Target, endoribonuclease YbeY from Candidatus Buchananbacteria: MIDFSVNQLAGKTIESRHWRSWLNQVALAARFSRRAELSIAVVSAAAMQRLNRQYRGKDRPTDVLSFAERDSRDRLPKRLAVEPLGEVIICYPKAVAQARAHGRPLLDEIQRLFVHGVLHLLGYDHQTSGDAARMEGLERKILKQET

Starting binder, a nanobody: DVQLVESGGGLVQAGGSLRLSCAASGFTVSNSNMYWGRQAPGKGREWVSGIYGGSGSTAYASSVKGRFTISRDNAKNTLYLQMNNLKPEDTALYYCVKRTPIALAVYLGLPRTYYWGQGTQVTVSS

Folding the sequences together gives this model.
Amino acid sequence: MIDFSVNQLAGKTIESRHWRSWLNQVALAARFSRRAELSIAVVSAAAMQRLNRQYRGKDRPTDVLSFAERDSRDRLPKRLAVEPLGEVIICYPKAVAQARAHGRPLLDEIQRLFVHGVLHLLGYDHQTSGDAARMEGLERKILKQET
Amino acid sequence: DVQLVESGGGLVQAGGSLRLSCAASGFTVSNSNMYWGRQAPGKGREWVSGIYGGSGSTAYASSVKGRFTISRDNAKNTLYLQMNNLKPEDTALYYCVKRTPIALAVYLGLPRTYYWGQGTQVTVSS
């Protein structure tokens, strides 16, 4: 079970039942069974720009950032029973703009960004064509389960 | 400003009990991941216990599981560590720790994601 906390610092509140459902879908598709926790934030474009500048060296907002605990300089000791995965941060205005551009409901766009971010916390990436195909396959499987 | 003030340490005989307190200000403990850590003389820092802001789930190091209990009192904004059946190996400086999510730290203009108290000494005599 993946526990979570949410800091909704911008935009309309997204109810906890959605975050729970989406995490359950990711855990099932990725076959993740360990006890874990992560932090979720929904932020403004200005806050995302500050985050992206401070942590990625890019002075512009982006749609989603993931900070894996395994990459943290302040790593927690491994003695805790609940595995800290890290943090997924979504830019609310970027999600709104992308939802409009792609003709999909905002909630579906936020789900897409969140699923992508959580898969990165679990160690998936697209550094090779094989890794990209695997991650995209998981994303498609997860996102189809909502209908 | 984030402040963490520990209390409740002292000298106790093996088999005894102590309750540590961490008075928090500048944030709400129920919305934060909070931890107890310790550092024994001549050893590195060790995580003892954690309580998670979302579900309130708790976790313990294997060396203290079954003897120590982490809890919080949201009305008093205070974190606790109940320590029972204390052993000489539990002798350490105990400190409470707050982990601030990165987004919240940037939103609030905080310089760091970890905040440490000054600690309270626990000495267990045989």
């Amino acid at each position: 079970m993946i526990d979570f906390s949410v800091n909704q610092l911008a935009g309309k509140t997204i109810e906890s039942r959605h975050w729970r459902s989406w995490l359950n879908q990711v855990a099932l598709a990725a076959r993740f069974s360990r006890r874990a926790e992560l932090s979720i934030a929904v932020v403004s474009a200005a806050a995302m720009q500050r985050l992206n500048r401070q942590y990625r060296g890019k002075d512009r907002p982006t749609d989603v950032l993931s900070f894996a605990e395994r990459d943290s300089r302040d790593r927690l000791p491994k003695r805790l029973a609940v595995e800290p995965l890290g943090e997924v941060i979504i830019c609310y205005p970027k999600a709104v703009a992308q939802a409009r551009a792609h003709g999909r409901p905002l909630l579906d766009e936020i789900q897409r960004l969140f699923v992508h971010g959580v898969l990165h916390l679990l160690g998936y990436d697209h550094q090779t064509s094989g890794d990209a195909a695997r991650m995209e396959g998981l994303e498609r499987k997860i996102l189809k389960q909502e209908t | 400003d984030v402040q963490l003030v520990e209390s409740g340490g002292g000298l106790v005989q093996a088999g005894g009990s102590l309750r540590l307190s961490c008075a928090a200000s500048g944030f709400t403990v129920s919305n934060s991941n909070m931890y107890w850590g310790r550092q024994a003389p001549g050893k590195g820092r060790e995580w003892v216990s954690g309580i998670y802001g979302g579900s309130g789930s708790t976790a313990y190091a294997s060396s203290v599981k079954g003897r120590f209990t982490i809890s919080r009192d949201n009305a008093k904004n205070t974190l606790y560590l109940q320590m029972n059946n204390l052993k000489p190996e539990d002798t350490a400086l105990y400190y409470c720790v707050k982990r601030t999510p990165i987004a919240l730290a940037v939103y609030l203009g905080l310089p760091r994601t970890y905040y440490w108290g000054q600690g309270t000494q626990v000495t267990v005599s045989s």

The site spans the target's strands around Asp3, Glu37 and Glu87, helix residues such as Leu51 and Tyr55, and the loop containing Asp74 and Leu76. All three binder CDRs reach it, helped by the framework. Numbering is sequential along each chain, not an antibody scheme. Every structure and outcome here is computed rather than measured. Each variant is built on the incumbent, the best design so far, and compared with it.

## Variant 1

Which way do Gly54Asn, Ile102Arg and Leu104Ile shift affinity? Gly54 grazes target Phe4 and Ser5. Ile102 packs against target Tyr55 and Phe67, its backbone hydrogen-bonded to Glu87, and Leu104 rests on target Asn7 and Leu9.

Upward; predicted affinity rises, and all three carry forward. Arg102 keeps the old contacts, and both it and binder Arg99 now form salt bridges with target Glu87. Arginine plausibly suits this spot because its long stem lies against aromatic rings while its tip meets an acid, though no mutation is isolated.

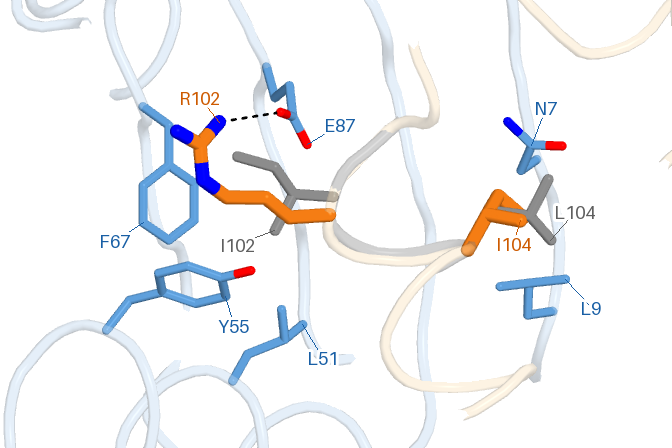
Ile102Arg and Leu104Ile near target Leu9, Tyr55, Phe67 and Glu87, with old side chains gray, new ones orange and target residues blue. Here and below, any dashes link polar atoms that lie close in one sampled model; some don't hold up in repeat predictions, and the text doesn't count them.

## Variant 2

Do Ile104Leu, Tyr107Glu and Arg112Lys help, hurt or do neither? Ile104 lies on target Asn7 and Leu9, while Tyr107 touches target Leu9 and Ala47 and hydrogen-bonds to Ser44. Arg112 has no lasting contact.

They help, by prediction, and all are kept. Glu107 pairs with target Arg50, which may explain the gain. Leu104 makes only light contact, and Lys112 none.

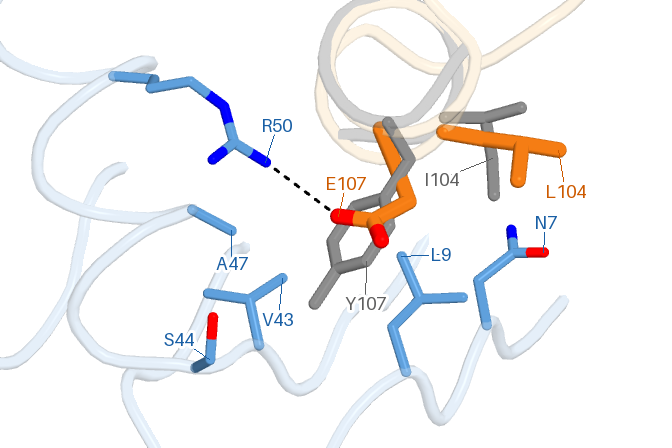
Tyr107Glu and Ile104Leu beside target Asn7, Leu9, Ser44 and Arg50.

## Variant 3

Do Arg99Tyr, Arg102Pro and Leu104Phe cost affinity? Both arginines pair with target Glu87, Arg99 also with Glu69, and Leu104 brushes target Asn7 and Leu9.

Yes, predicted affinity falls sharply. Those salt bridges vanish, along with the backbone hydrogen bond at 102, which proline cannot donate. Leaving the acidic patch without partners is the likely cause.

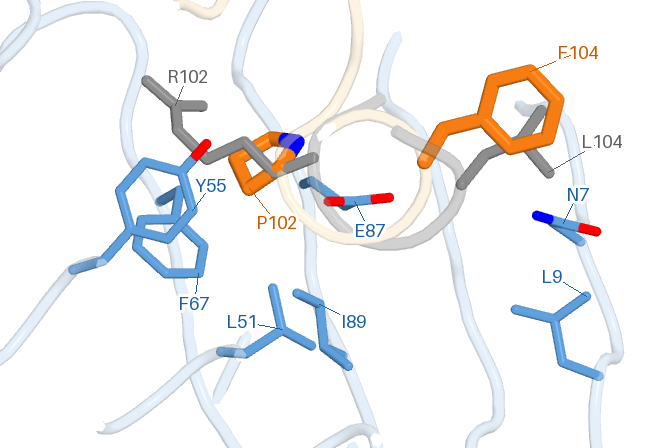
Arg102Pro and Leu104Phe near target Asn7, Tyr55, Phe67 and Glu87.

## Variant 4

Where does affinity go with Ala105Leu, Leu108Tyr and Thr113Val? Of these CDR3 residues, only Thr113 reaches the target, skimming Asp74.

Upward in the model, and this becomes the incumbent. Val113's backbone hydrogen-bonds to target Asp74, and binder Tyr35 gains contacts with target Glu37 and Leu76. Leu105 and Tyr108 make no steady contact, so any contribution from them may come through loop shape.

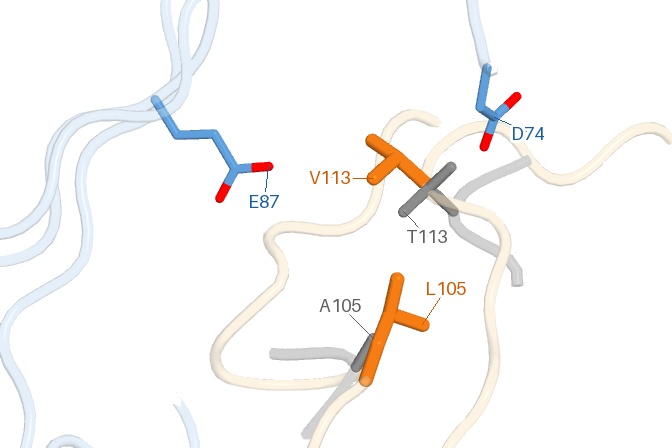
Thr113Val and Ala105Leu, with target Asp74 and Glu87.

## Variant 5

How do Tyr35Phe, Tyr52Ile and Pro101Glu rate? Tyr35 hydrogen-bonds to target Glu37 and touches Leu76, Tyr52 covers target Asp3, Glu37 and Val82, and Pro101 grazes target Asn7 and Glu87.

They are predicted to hurt badly. Phe35 lacks the hydroxyl that bonded to Glu37, and Ile52 touches only that residue. Glu101 bonds to target Ser39 but sits against Glu87, where repulsion may add to the loss.

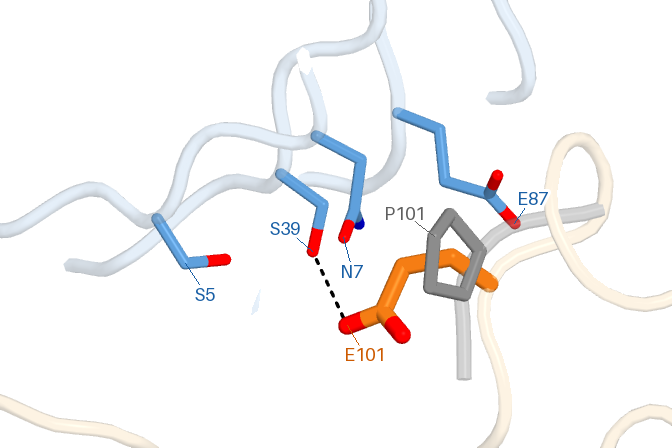
Pro101Glu among target Asn7, Ser39 and Glu87.

## Variant 6

Is affinity lost with Asn33Arg, Arg102Pro and Glu107Tyr? Asn33 hydrogen-bonds to target Glu37, and Arg102 grips target Tyr55, Phe67 and Glu87. Glu107 has no steady partner in this incumbent.

Yes, the computed loss is large. Arg33 pairs with target Glu37 and Glu69, and Tyr107 meets target Leu9. However, Pro102 and binder Arg99 both let go of Glu87, which probably outweighs the new contacts.

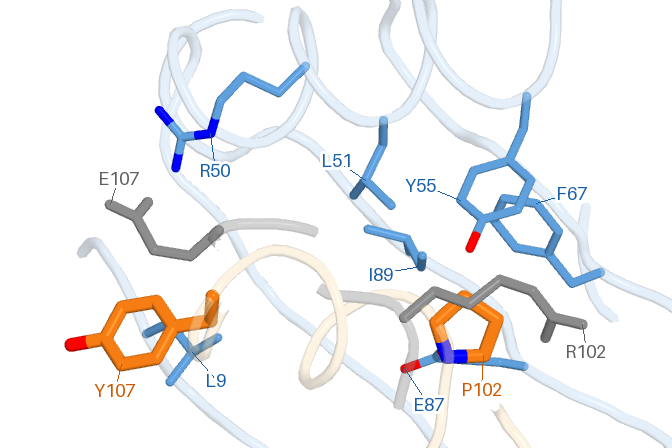
Arg102Pro and Glu107Tyr near target Leu9, Tyr55, Phe67 and Glu87.

## Variant 7

In which direction does Tyr35Lys alone move affinity? This CDR1 tyrosine bonds to target Glu37 and packs against Leu76.

Steeply downward, the model predicts. Lys35 pairs with target Asp74 instead, the binder shifts, and CDR2's hydrogen bonds to target Asp3 break. The ring and hydroxyl seem to position the binder in a way that a flexible positive charge cannot.

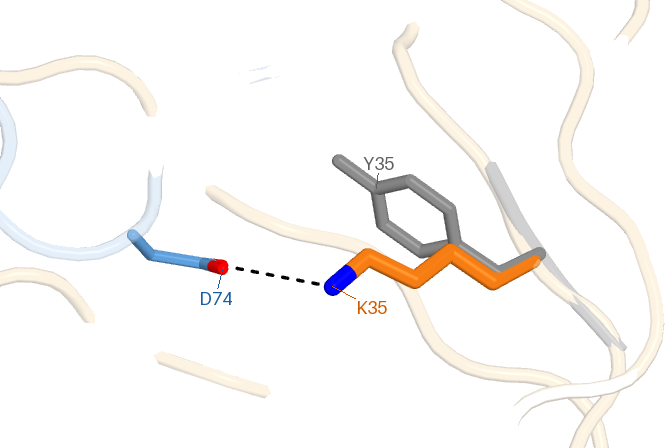
Tyr35Lys and target Asp74, with the old binder laid onto the new pose.

## Variant 8

Are Gly109Asn, Val113Thr and Tyr114Leu helpful, harmful or neutral? Gly109 has no steady contact. The backbones of Val113 and Tyr114 bond to target Asp74, while Tyr114's side chain bonds to target Glu69 and lies along Arg75 and Leu76.

Very harmful in the prediction, which finds no reliable binding arrangement. Losing the tyrosine's broad contact is a plausible cause, but there are no trustworthy new contacts to check.

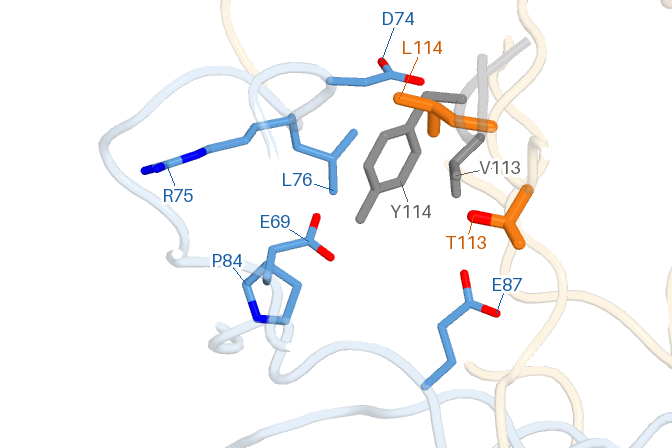
Tyr114Leu and Val113Thr near target Glu69, Asp74 and Leu76, with the variant laid onto the incumbent's pose.

## Variant 9

Does the variant with Tyr35Gln, Ser55Leu and Glu107Lys lose affinity? Tyr35 bonds to target Glu37 and Ser55 to target Asp3, while Glu107 lacks a steady partner.

Yes, predicted affinity drops heavily. The binder shifts, Gln35 loses touch with the target, and Leu55 packs against Asp3 without bonding. Lys107 meets target Leu9. Removing two polar anchors probably unseats the binder.

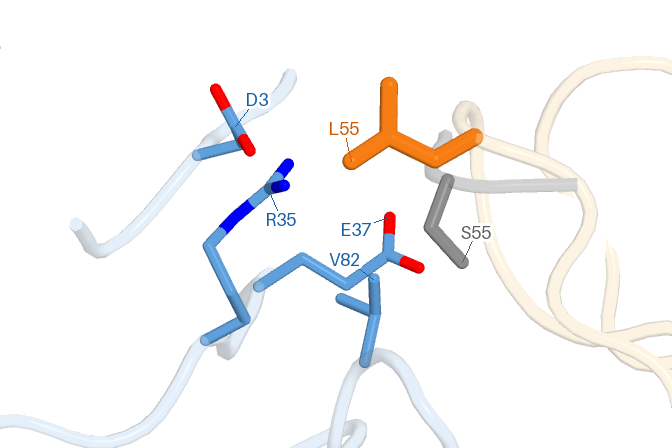
Ser55Leu near target Asp3 and Val82, with the old binder laid onto the new pose.

## Variant 10

Which way does affinity move with Asn33Asp, Arg99Lys and Ala103Leu? Asn33 bonds to target Glu37, and Arg99 engages target Ser39, Glu69 and Glu87. Ala103 lightly touches a hydrophobic patch including target Leu9 and Val43.

Far downward, by computation. Leu103 packs on that patch, but Asp33 puts a negative charge beside Glu37, and Lys99 retains only Glu69. Lysine's smaller tip may be unable to span both acids.

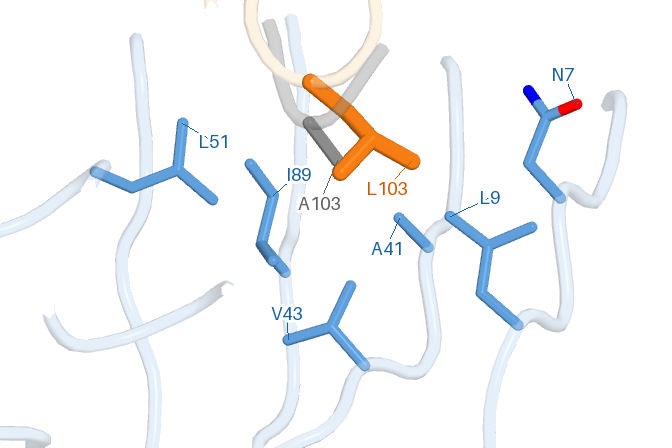
Ala103Leu near target Leu9, Val43, Leu51 and Ile89.

## Variant 11

Do Asn31Leu, Ser32Asn and Gly109His help or hurt? Asn31 and Ser32 in CDR1 just brush target Ser5, and Gly109 makes no steady contact.

They are expected to hurt greatly, and the binder cannot be placed with confidence. Such faint contacts do not explain the result; altered loop shape is one possibility.

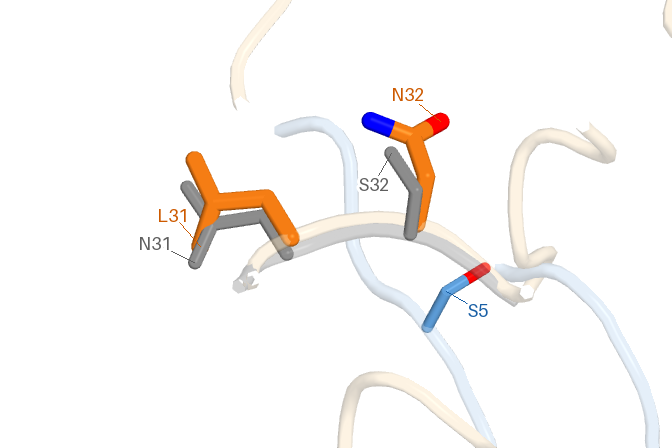
Asn31Leu and Ser32Asn by target Ser5, with the variant laid onto the incumbent's pose.

## Variant 12

Do Asn33Val, Ser57Tyr and Val113Lys weaken binding? Asn33 hydrogen-bonds to target Glu37, Ser57 to target Asp3, and Val113's backbone to target Asp74.

Yes, severely in the prediction, with no dependable pose. Valine's side chain cannot hydrogen-bond, and tyrosine may crowd Asp3, but the effects cannot be separated.

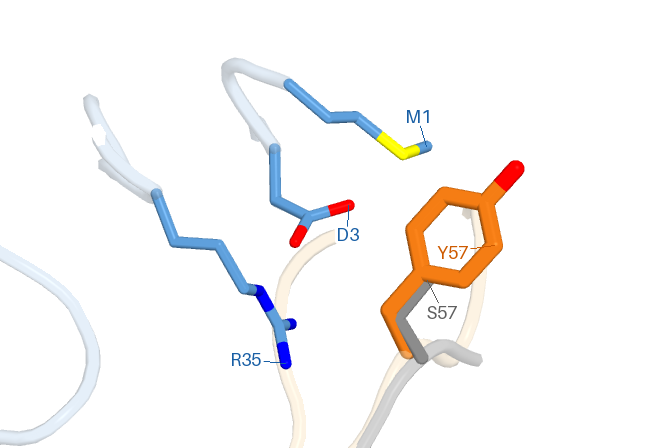
Ser57Tyr near target Met1, Asp3 and Arg35, with the variant laid onto the incumbent's pose.

## Variant 13

How do Ser32Met, Arg99Val and Glu107Asn shift affinity? Ser32 skims target Ser5, Arg99 bridges target Glu69 and Glu87, and Glu107 has no lasting contact.

Predicted affinity plunges, and the placement is uncertain. A short, uncharged valine cannot pair with either acid, making position 99 the likeliest cause.

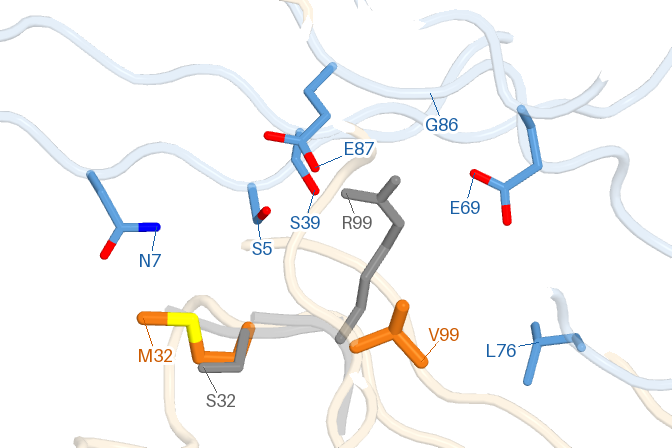
Arg99Val and Ser32Met near target Ser5, Glu69 and Glu87, with the variant laid onto the incumbent's pose.

## Variant 14

What is the verdict on Asn33Asp, Asn54Gly and Arg102Ile? Asn33 bonds to target Glu37 and Asn54 to target Ser16, while Arg102 holds target Tyr55, Phe67 and Glu87.

They hurt markedly in the model. Ile102 preserves the packing and backbone bond but not the salt bridge, Gly54 loses Ser16, and Asp33 again faces a like charge. Each could contribute.

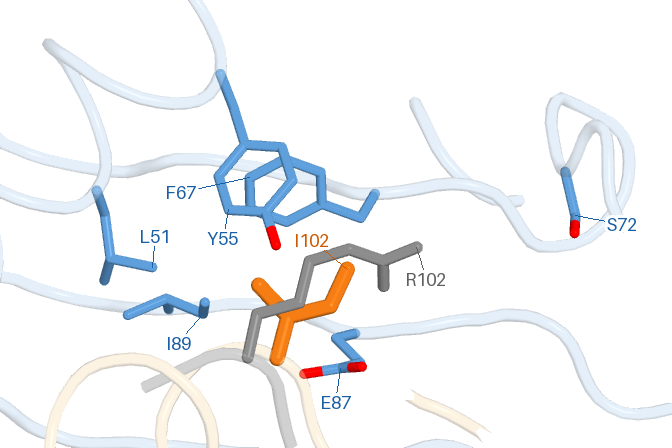
Arg102Ile against target Tyr55, Phe67 and Glu87.

## Variant 15

Do Tyr35Lys, Ala103Arg and Tyr114Phe sacrifice affinity? Tyr35 bonds to target Glu37 and Tyr114 to target Glu69, while Ala103 borders the hydrophobic patch around target Val43.

Yes, the predicted loss is large, and no convincing pose emerges. Tyr35Lys is damaging even alone, so this says little about the other mutations.

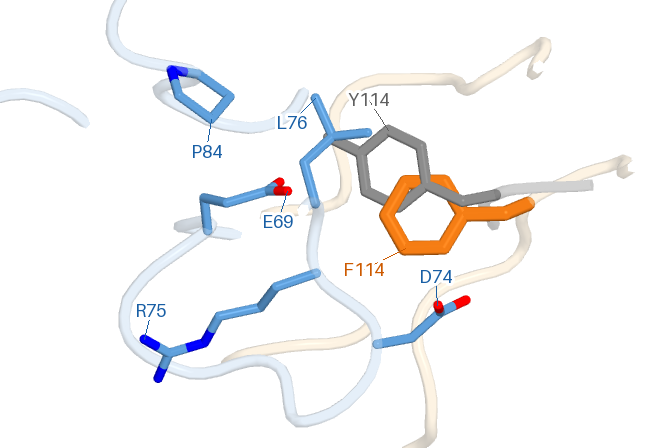
Tyr114Phe near target Glu69, Asp74 and Leu76, with the variant laid onto the incumbent's pose.

## Variant 16

Which way does Ser57Gly alone move affinity? This CDR2 serine hydrogen-bonds to target Asp3.

Upward; affinity is predicted to rise, and the mutation is kept. Gly57 bonds to Asp3 through its backbone, and binder Asn54 gains packing on target Ser5 and Val6, plus a bond to Val6's backbone. Dropping the side chain may let CDR2 settle closer to this strand.

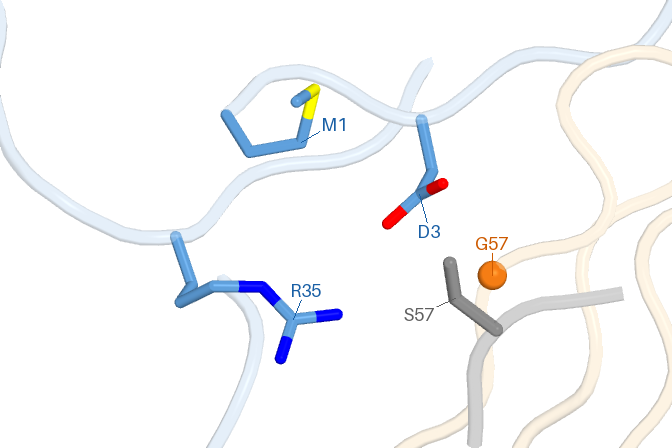
Ser57Gly near target Met1, Asp3 and Arg35.

## Variant 17

Do Tyr52Glu, Ser55Leu and Leu110Ile help, hurt or do neither? Tyr52 covers target Asp3, Glu37 and Val82, and Ser55 bonds to target Asp3 and the backbone of Phe4. Leu110 has no steady contact.

They are predicted to hurt badly. Glu52 makes only faint contact, Leu55 forms none of serine's bonds, and binder Asn54 loses its backbone pairing with Phe4. CDR2's hold on the strand appears to loosen.

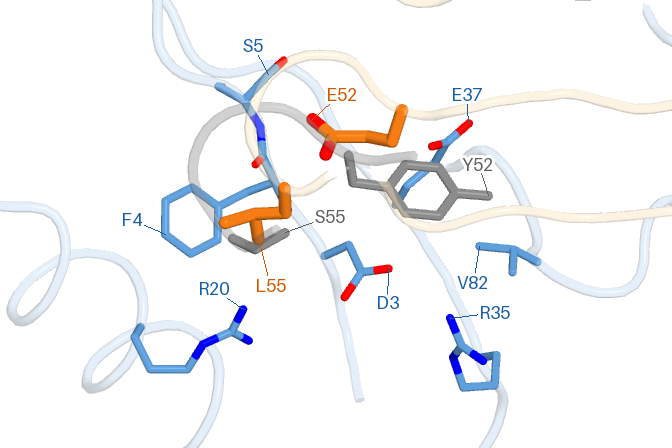
Tyr52Glu and Ser55Leu near target Asp3, Phe4, Glu37 and Val82.

## What does this target want?

The best design is variant 16, with a confidently modelled interface and far better predicted binding than the start: DVQLVESGGGLVQAGGSLRLSCAASGFTVSNSNMYWGRQAPGKGREWVSGIYGNSGGTAYASSVKGRFTISRDNAKNTLYLQMNNLKPEDTALYYCVKRTPRALLVEYGLPKVYYWGQGTQVTVSS

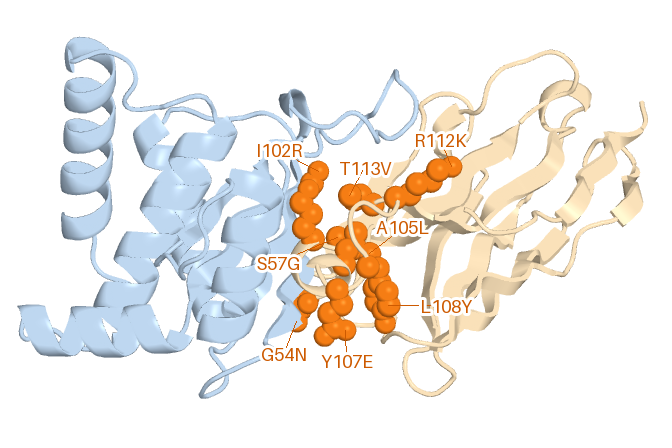
The whole final complex, with the target pale blue, the binder pale orange and side chains that differ from the start as orange spheres.

The predictions favor arginines at binder positions 99 and 102 facing target Glu87, with 99 also reaching Glu69 and 102 lying against Tyr55 and Phe67. Around target Glu37 they favor neutral hydrogen-bond donors, Asn33 and Tyr35, with the ring of Tyr52 alongside. The target's Asp3 strand suits compact CDR2 residues that allow backbone bonding: Asn54, Ser55 and Gly57. Binder Val113 and Tyr114 hold the target's Asp74 loop, while hydrophobic Leu104 and Val106 cover target Leu9 and Leu51.

They disfavor acids next to target Glu37 or Glu87, proline at binder position 102, bulk at 55 or 57, and trading a well-seated tyrosine for a new salt bridge. Only Tyr35Lys and Ser57Gly are tested alone, so the other preferences are inferred from combined mutations and modelled contacts.